The target is an FK506-binding protein, a member of a family of prolyl isomerases. Its site combines a hydrophobic pocket with a rim of strands, loops and short helices, and the binder is a nanobody.

Target sequence: MGGLIIEDLQEGFGKEAVKGKEITVHYTGWLENGTKFDSSLDRRQPLTITLGVGQVIKGWDEGFGGMKEGGKRKLTIPSEMGYGAHGAGGVIPPHATLIFEVELLKVYE

Starting nanobody: QVQLQESGGGLVQAGGSLRLSCAASGSFFFLLFFGWYRQAPGKQREFVAISMFSSTKEAGSVKGRFTISRDNAKNTVYLQMNSLEPEDTAVYYCNVVLGRNEYWGQGTQVTVSA

Predicted complex (target, then binder):
Amino acid sequence: MGGLIIEDLQEGFGKEAVKGKEITVHYTGWLENGTKFDSSLDRRQPLTITLGVGQVIKGWDEGFGGMKEGGKRKLTIPSEMGYGAHGAGGVIPPHATLIFEVELLKVYE
Amino acid sequence: QVQLQESGGGLVQAGGSLRLSCAASGSFFFLLFFGWYRQAPGKQREFVAISMFSSTKEAGSVKGRFTISRDNAKNTVYLQMNSLEPEDTAVYYCNVVLGRNEYWGQGTQVTVSA
């Protein structure tokens, strides 16, 4: 699965995110043109998910692997690992590449 | 498979209000787009509103009158429709997008009488 770009912005030192674990994250998402389409920071409400099980887009399921608590990453997600040819309503255009900055807040046992 | 159940449609006088809801089956979907679209007779389906995890967007034609909200714990989205006008008469469809997968409800009729 080509095209996912992962850039570590800040190294974490806590527990490691692995497939099957619950994790809590903050994120901000943009389109390539710089338009912000969502951010958990706007309401100070982080998102908790189970990693690697299809609860989120594929670029997230693959992009958090190996990340440690306190870490921050930039994910550049090609459309085939995001919302594909159909996009998402009036927010994500067809074939859109997505940019996320993510922060791993907690990994649960 | 995701199944969507819309409710809340009906007949209302102009100036009135309705609240639509749409529940997605399966509590496994935490980060997805919930949306509402509508289709009037003889017209193309059009965007009404969409909710992301934290943010919402309403179409310009309904902004200020319609408000989308969601309950992430219940995988349910709501559309509060105020100040309804006859032009709002349409079948309203719930839409869910999770990555490359897209799901549609069967639709609920909203009819606004003059």

Residues are numbered sequentially along each chain, without an antibody numbering scheme. Every structure here is predicted, and every verdict on binding is computed from those structures rather than measured. Each step makes substitutions in the binder and is compared with the incumbent, the best design so far.

The first step is F33L in CDR1, and the model predicts a much weaker interface. The phenylalanine lies against target Y83, A88, V91 and I92, whereas the leucine variant has no reliable pose. This hydrophobic patch may need the broad face of a ring.

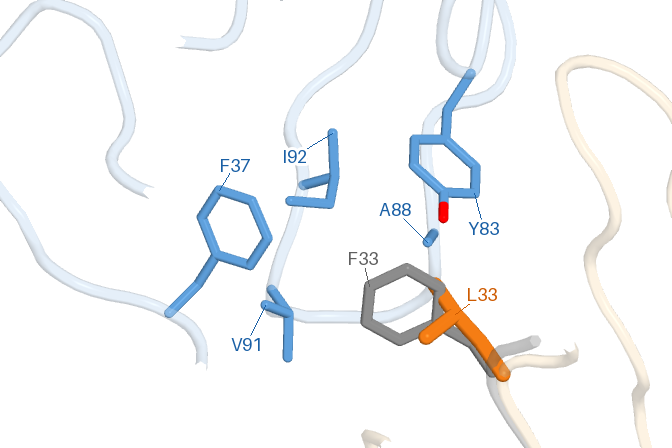
F33L laid onto the earlier pose near target Y83, A88, V91 and I92, with the old side chain gray, the new one orange and target residues blue. In every panel, a dashed line is a polar contact in that particular model; some don't hold up in repeat predictions, and the text doesn't count them.

Next comes L31Y, also in CDR1, and predicted engagement improves. Leucine touches target L47, V56 and W60, while tyrosine keeps only L47, so local contacts do not explain the gain. Elsewhere, binder Y37 reaches target G89, binder I50 reaches A88, and binder S54 gains a hydrogen bond to target Y27, which may reflect better seating overall. L31Y is carried forward.

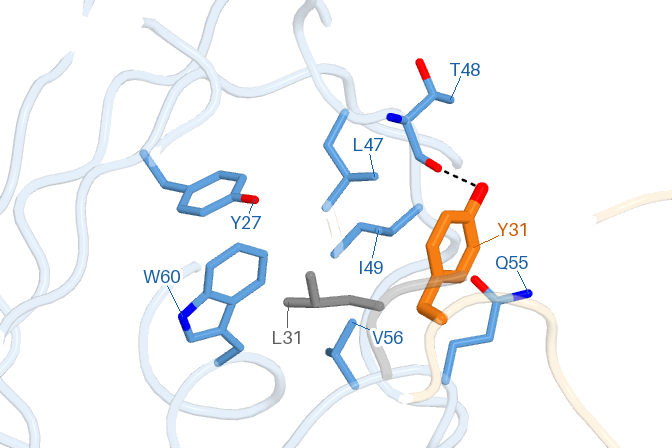
L31Y beside target L47, V56 and W60.

With N101I in CDR3, the modelled association seems to hold. Both side chains merely graze target H86, so polarity probably matters little here. The incumbent keeps its asparagine.

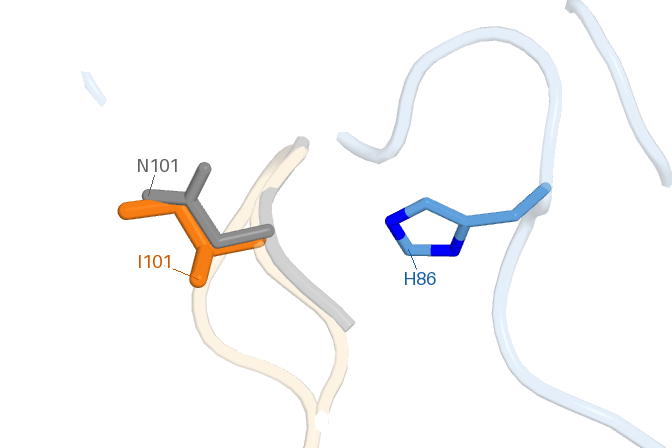
N101I beside target H86.

With F33Y and the CDR2 substitution M52Y together, the complex is predicted to weaken sharply. Binder F33 rests on target Y83 and A88, and binder M52 on target F37, D38 and V91, but the variant cannot be placed with confidence. An added hydroxyl at 33 or a rigid ring at 52 could be responsible, and the pair is dropped.

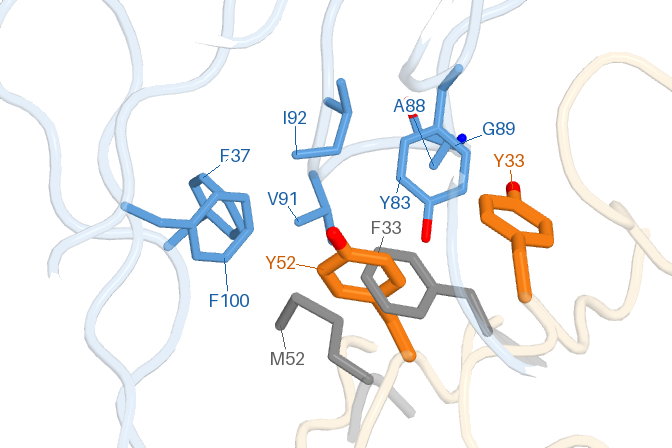
F33Y and M52Y among target F37, Y83, A88 and V91.

S55G in CDR2 with E102K in CDR3 probably makes a far worse binder, according to the model. Binder S55 hydrogen-bonds to target D38 through both backbone and side chain, and binder E102 leans on target H86. The variant yields no trustworthy pose. One substitution removes a hydroxyl and the other reverses a charge, and their effects cannot be separated.

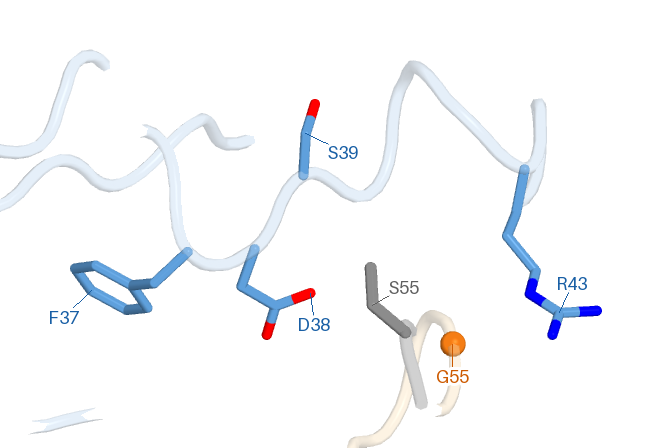
S55G near target F37, D38 and S39.

The call for F53L in CDR2 with R100I in CDR3 is that predicted binding goes up. Binder residue 53 keeps its backbone hydrogen bond to target D38 but moves its packing from L47 to Y27. Binder I100, like the arginine before it, packs against target E80 and bonds to H86 through its backbone, so those contacts need no positive charge. Neither substitution can take sole credit, and both enter the incumbent.

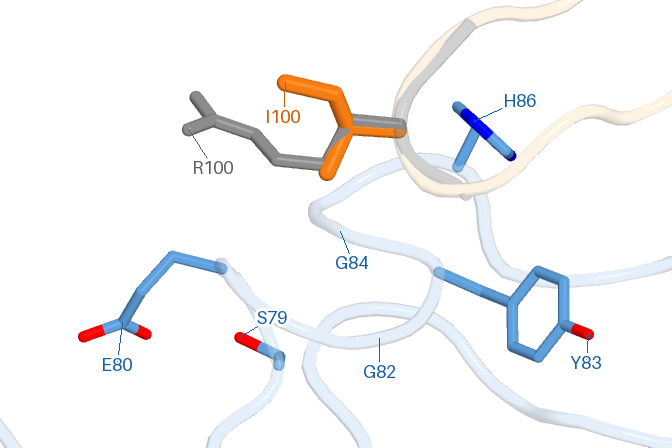
R100I near target E80, Y83 and H86.

The model says that V97I with L98R, both in CDR3, strengthens the interface. Binder I97 keeps valine's contacts with target Y83 and H86 and adds A88, while residue 98 only brushes target G54 as arginine, having been just as marginal as leucine. Binder Y31 also gains target T48. Fuller packing by isoleucine's extra carbon is a plausible cause, though it is not isolated. Both are kept.

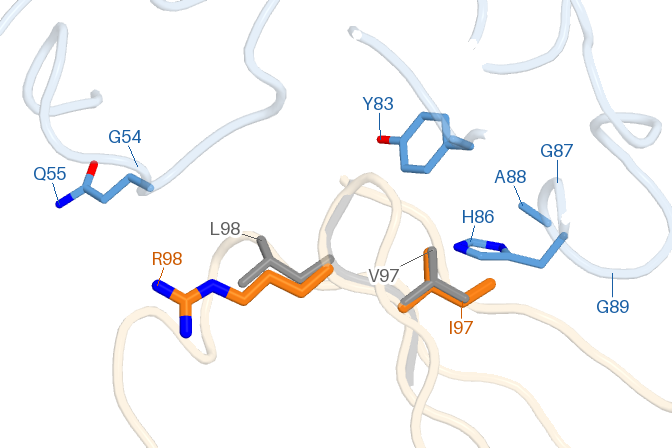
V97I and L98R near target G54, Y83, H86 and A88.

For S55L with K57M in CDR2, computed engagement is greatly reduced. Binder L55 gives up serine's hydrogen bonds to target D38 and settles against V91, while binder M57 adds target G90 to lysine's contact with V91. Binder Y37 also loses its hold on target G89. New nonpolar contacts appear to be poor compensation for the lost polar ones, and the incumbent stands.

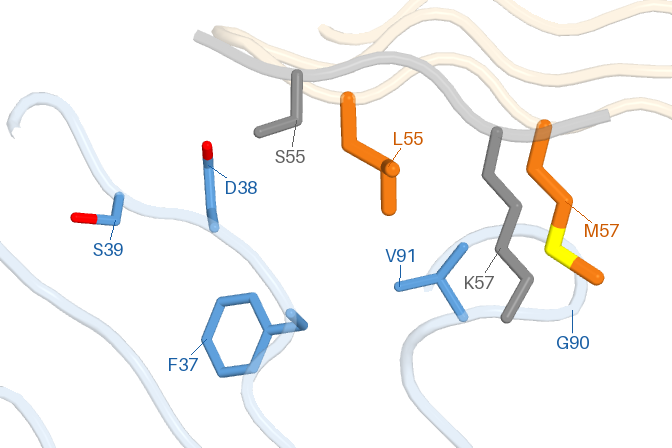
S55L and K57M near target D38, G90 and V91.

With F28L in CDR1 and S54T in CDR2, the predicted association deteriorates. Binder F28 covers target G54 and Q55, but leucine finds no lasting contact. Binder T54 preserves serine's hydrogen bonds to target Y27 and D38 and adds packing on S39 and S40. The missing ring is therefore the likelier cause, and neither substitution is kept.

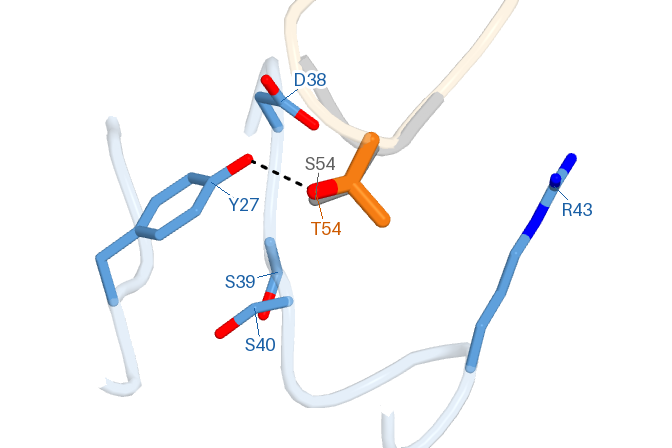
S54T near target Y27, D38, S39 and S40.

Owing to F28S and I97D, the modelled complex weakens greatly. Binder S28 also lets go of target G54 and Q55, and binder D97 keeps target Y83 but loses H86 and A88. A carboxylate is costly to shield from water, which may add to the penalty of losing the ring. The pair is discarded.

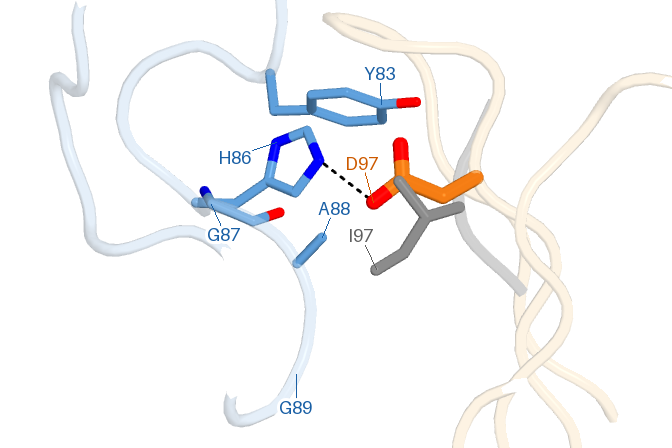
I97D near target Y83, H86 and A88.

Y31I is predicted to give a far worse binder. In the current incumbent, the tyrosine spans target L47, T48, I49, Q55 and V56 and hydrogen-bonds to the backbone of T48. Isoleucine retains only Q55, with which it forms a backbone hydrogen bond. As tyrosine also outperforms leucine, the position seems to favor a long aromatic side chain with a polar tip, and Y31 stays.

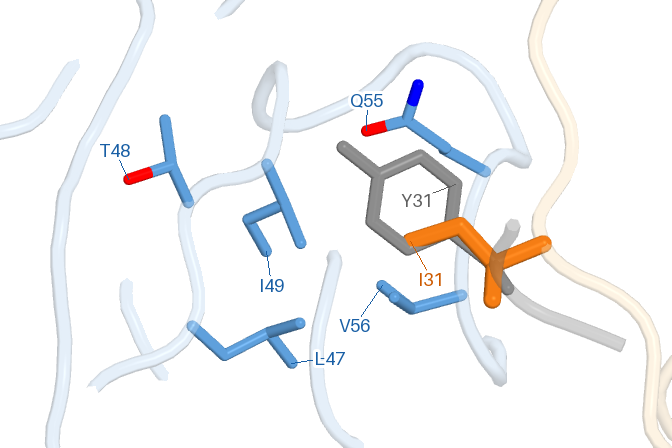
Y31I beside target L47, T48, I49, Q55 and V56.

For S54R, the computed verdict is that binding is about flat. Arginine loses serine's hydrogen bonds to target Y27 but keeps the backbone bond to D38. It packs along target Y27, S39, S40 and Q45 and bonds to the backbone of Q45 and P46. These gains may simply offset the losses, and the incumbent is unchanged.

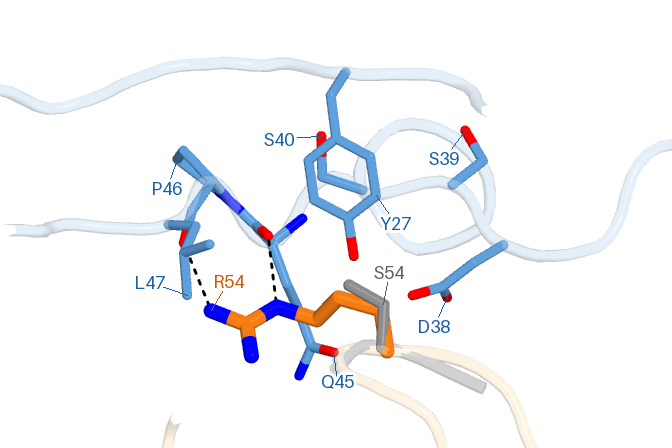
S54R near target Y27, D38, Q45 and P46.

According to the model, L53F with S55L weakens the interface severely. Binder F53 trades target Y27 and W60 for L47 and loses the backbone bond to D38, while binder L55 again abandons target D38 for V91. Both positions thus release the same aspartate, a likely reason for the drop. Neither substitution is retained.

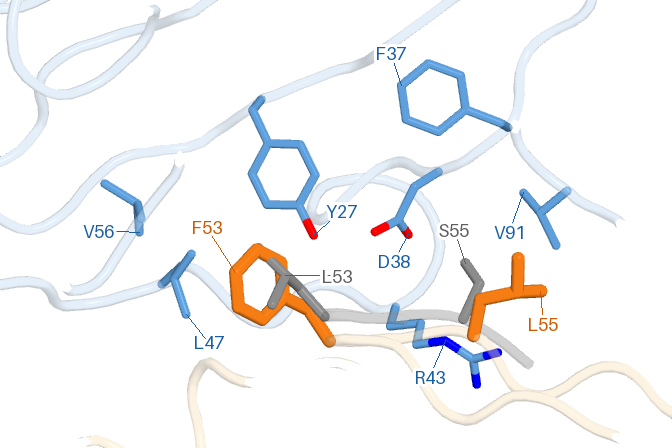
L53F and S55L near target Y27, D38, L47 and V91.

L53S on its own leaves predicted engagement far below the incumbent's. Serine hydrogen-bonds to target Y27 and D38 but no longer packs against the rings of Y27 and W60, and neighboring binder S54 loses its backbone bond to Y27. This aromatic pocket seems to need nonpolar bulk, so leucine stays.

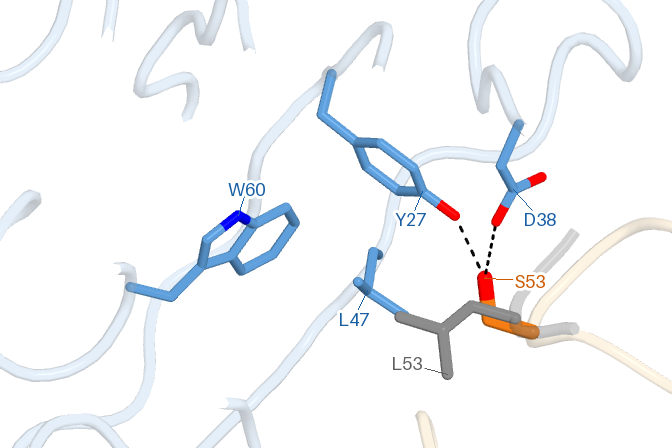
L53S near target Y27, D38 and W60.

With F33M and S54Q, the modelled association seems to deteriorate badly. Binder M33 holds target Y83 but loses A88, and binder L53 slips off target W60. Binder Q54 behaves much like the tolerated arginine, swapping hydrogen bonds to target Y27 for one to the backbone of Q45. Suspicion therefore falls mainly on the loss of F33, and the pair is set aside.

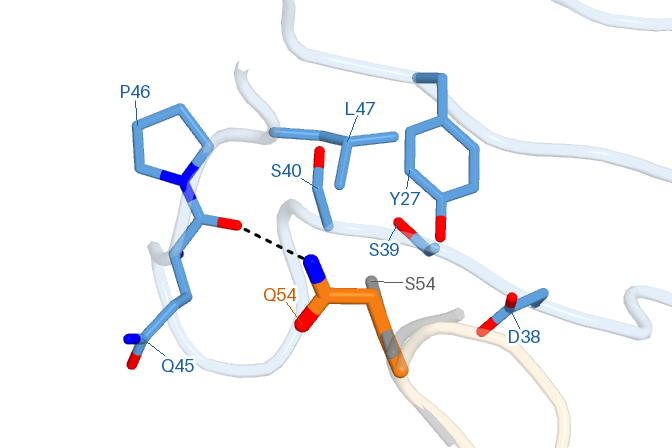
S54Q near target Y27, S39, S40 and Q45.

M52N is predicted to weaken the complex greatly. Asparagine still touches target D38 and forms a hydrogen bond to the backbone of F37, but it gives up methionine's packing on F37 and V91. Binder L53 also loses its backbone bond to target D38. A short amide is probably a poor substitute for a flexible nonpolar chain on this surface, and M52 remains.

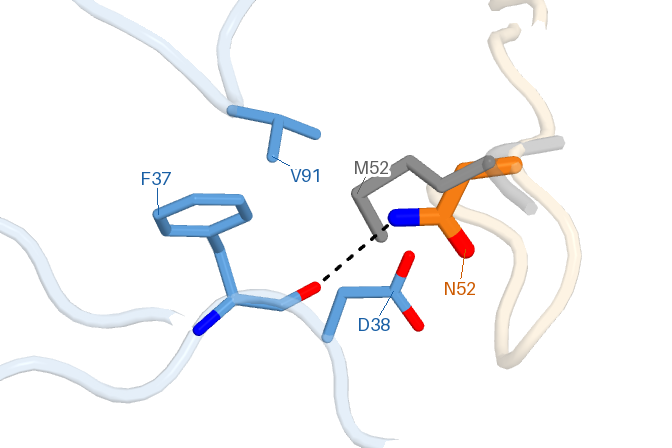
M52N beside target F37, D38 and V91.

The model rates L53P with I97V as probably a worse binder. Proline has no backbone NH to donate, and binder P53 loses the bond to target D38 and the contact with W60, only skimming the pocket. Binder V97 keeps target Y83 and A88 but loses H86. Either change could contribute, and the incumbent stands.

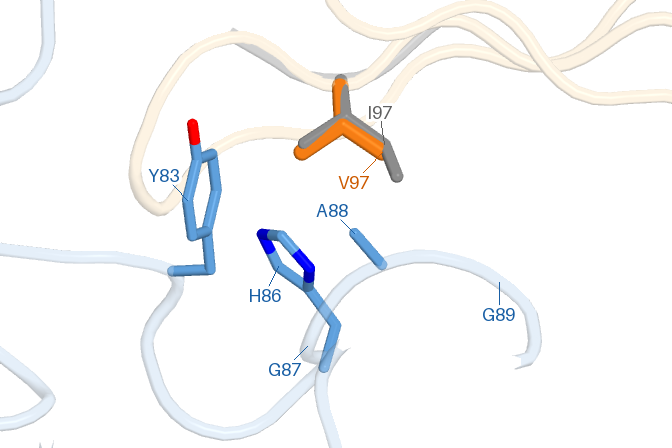
I97V near target Y83, H86 and A88.

For F28N with L53Y, the call is that predicted binding is down. Binder N28 makes no steady contact where phenylalanine covers target G54 and Q55. Binder Y53 keeps target Y27, W60 and the backbone bond to D38, and adds L47. The loss at 28 is the more evident cause, although tyrosine is not tested alone. Neither is adopted.

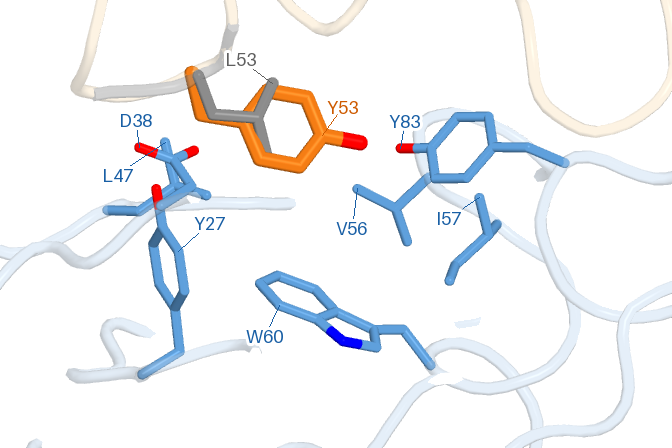
L53Y among target Y27, D38, L47 and W60.

The best design overall carries L31Y, F53L, V97I, L98R and R100I. It has a confidently modelled interface and is predicted to bind far better than the starting nanobody.

Final nanobody: QVQLQESGGGLVQAGGSLRLSCAASGSFFFYLFFGWYRQAPGKQREFVAISMLSSTKEAGSVKGRFTISRDNAKNTVYLQMNSLEPEDTAVYYCNVIRGINEYWGQGTQVTVSA

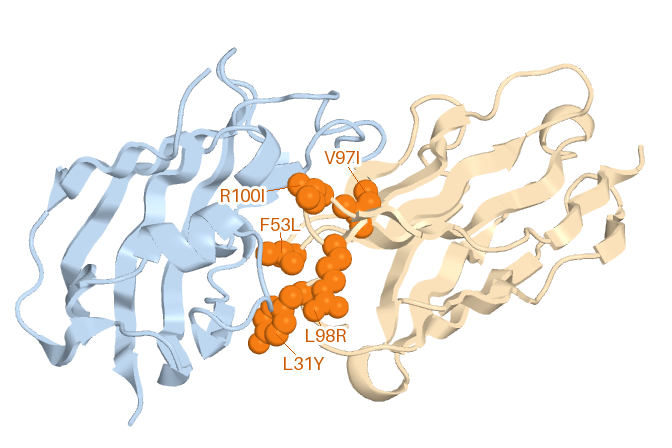
The whole final complex, with the target pale blue, the binder pale orange and side chains that differ from the start shown as orange spheres.

The predictions favor a binder that combines well-fitted hydrophobic side chains with hydrogen bonds to target D38. The clearest preferences, each supported by a substitution made alone, are for tyrosine at binder 31 along target L47 to I49, phenylalanine at 33 on Y83 and A88, methionine at 52 on F37 and V91, and a nonpolar residue such as leucine at 53 against Y27 and W60. Paired substitutions suggest keeping phenylalanine at binder 28 over target G54 and Q55, serine at 55 for its bonds to D38, and isoleucine at 97 against Y83, H86 and A88. Binder positions 54 and 101 look more permissive, accepting arginine and isoleucine respectively.

The predictions argue against replacing the rings at binder 28, 31 and 33 with nonaromatic side chains, putting small polar residues at 52 or 53, and placing a charge at 97. They also disfavor releasing target D38, as happens with proline at binder 53 or leucine at 55. A new hydrogen bond or nonpolar contact seldom makes up for removing the kind of interaction that part of the target already favors.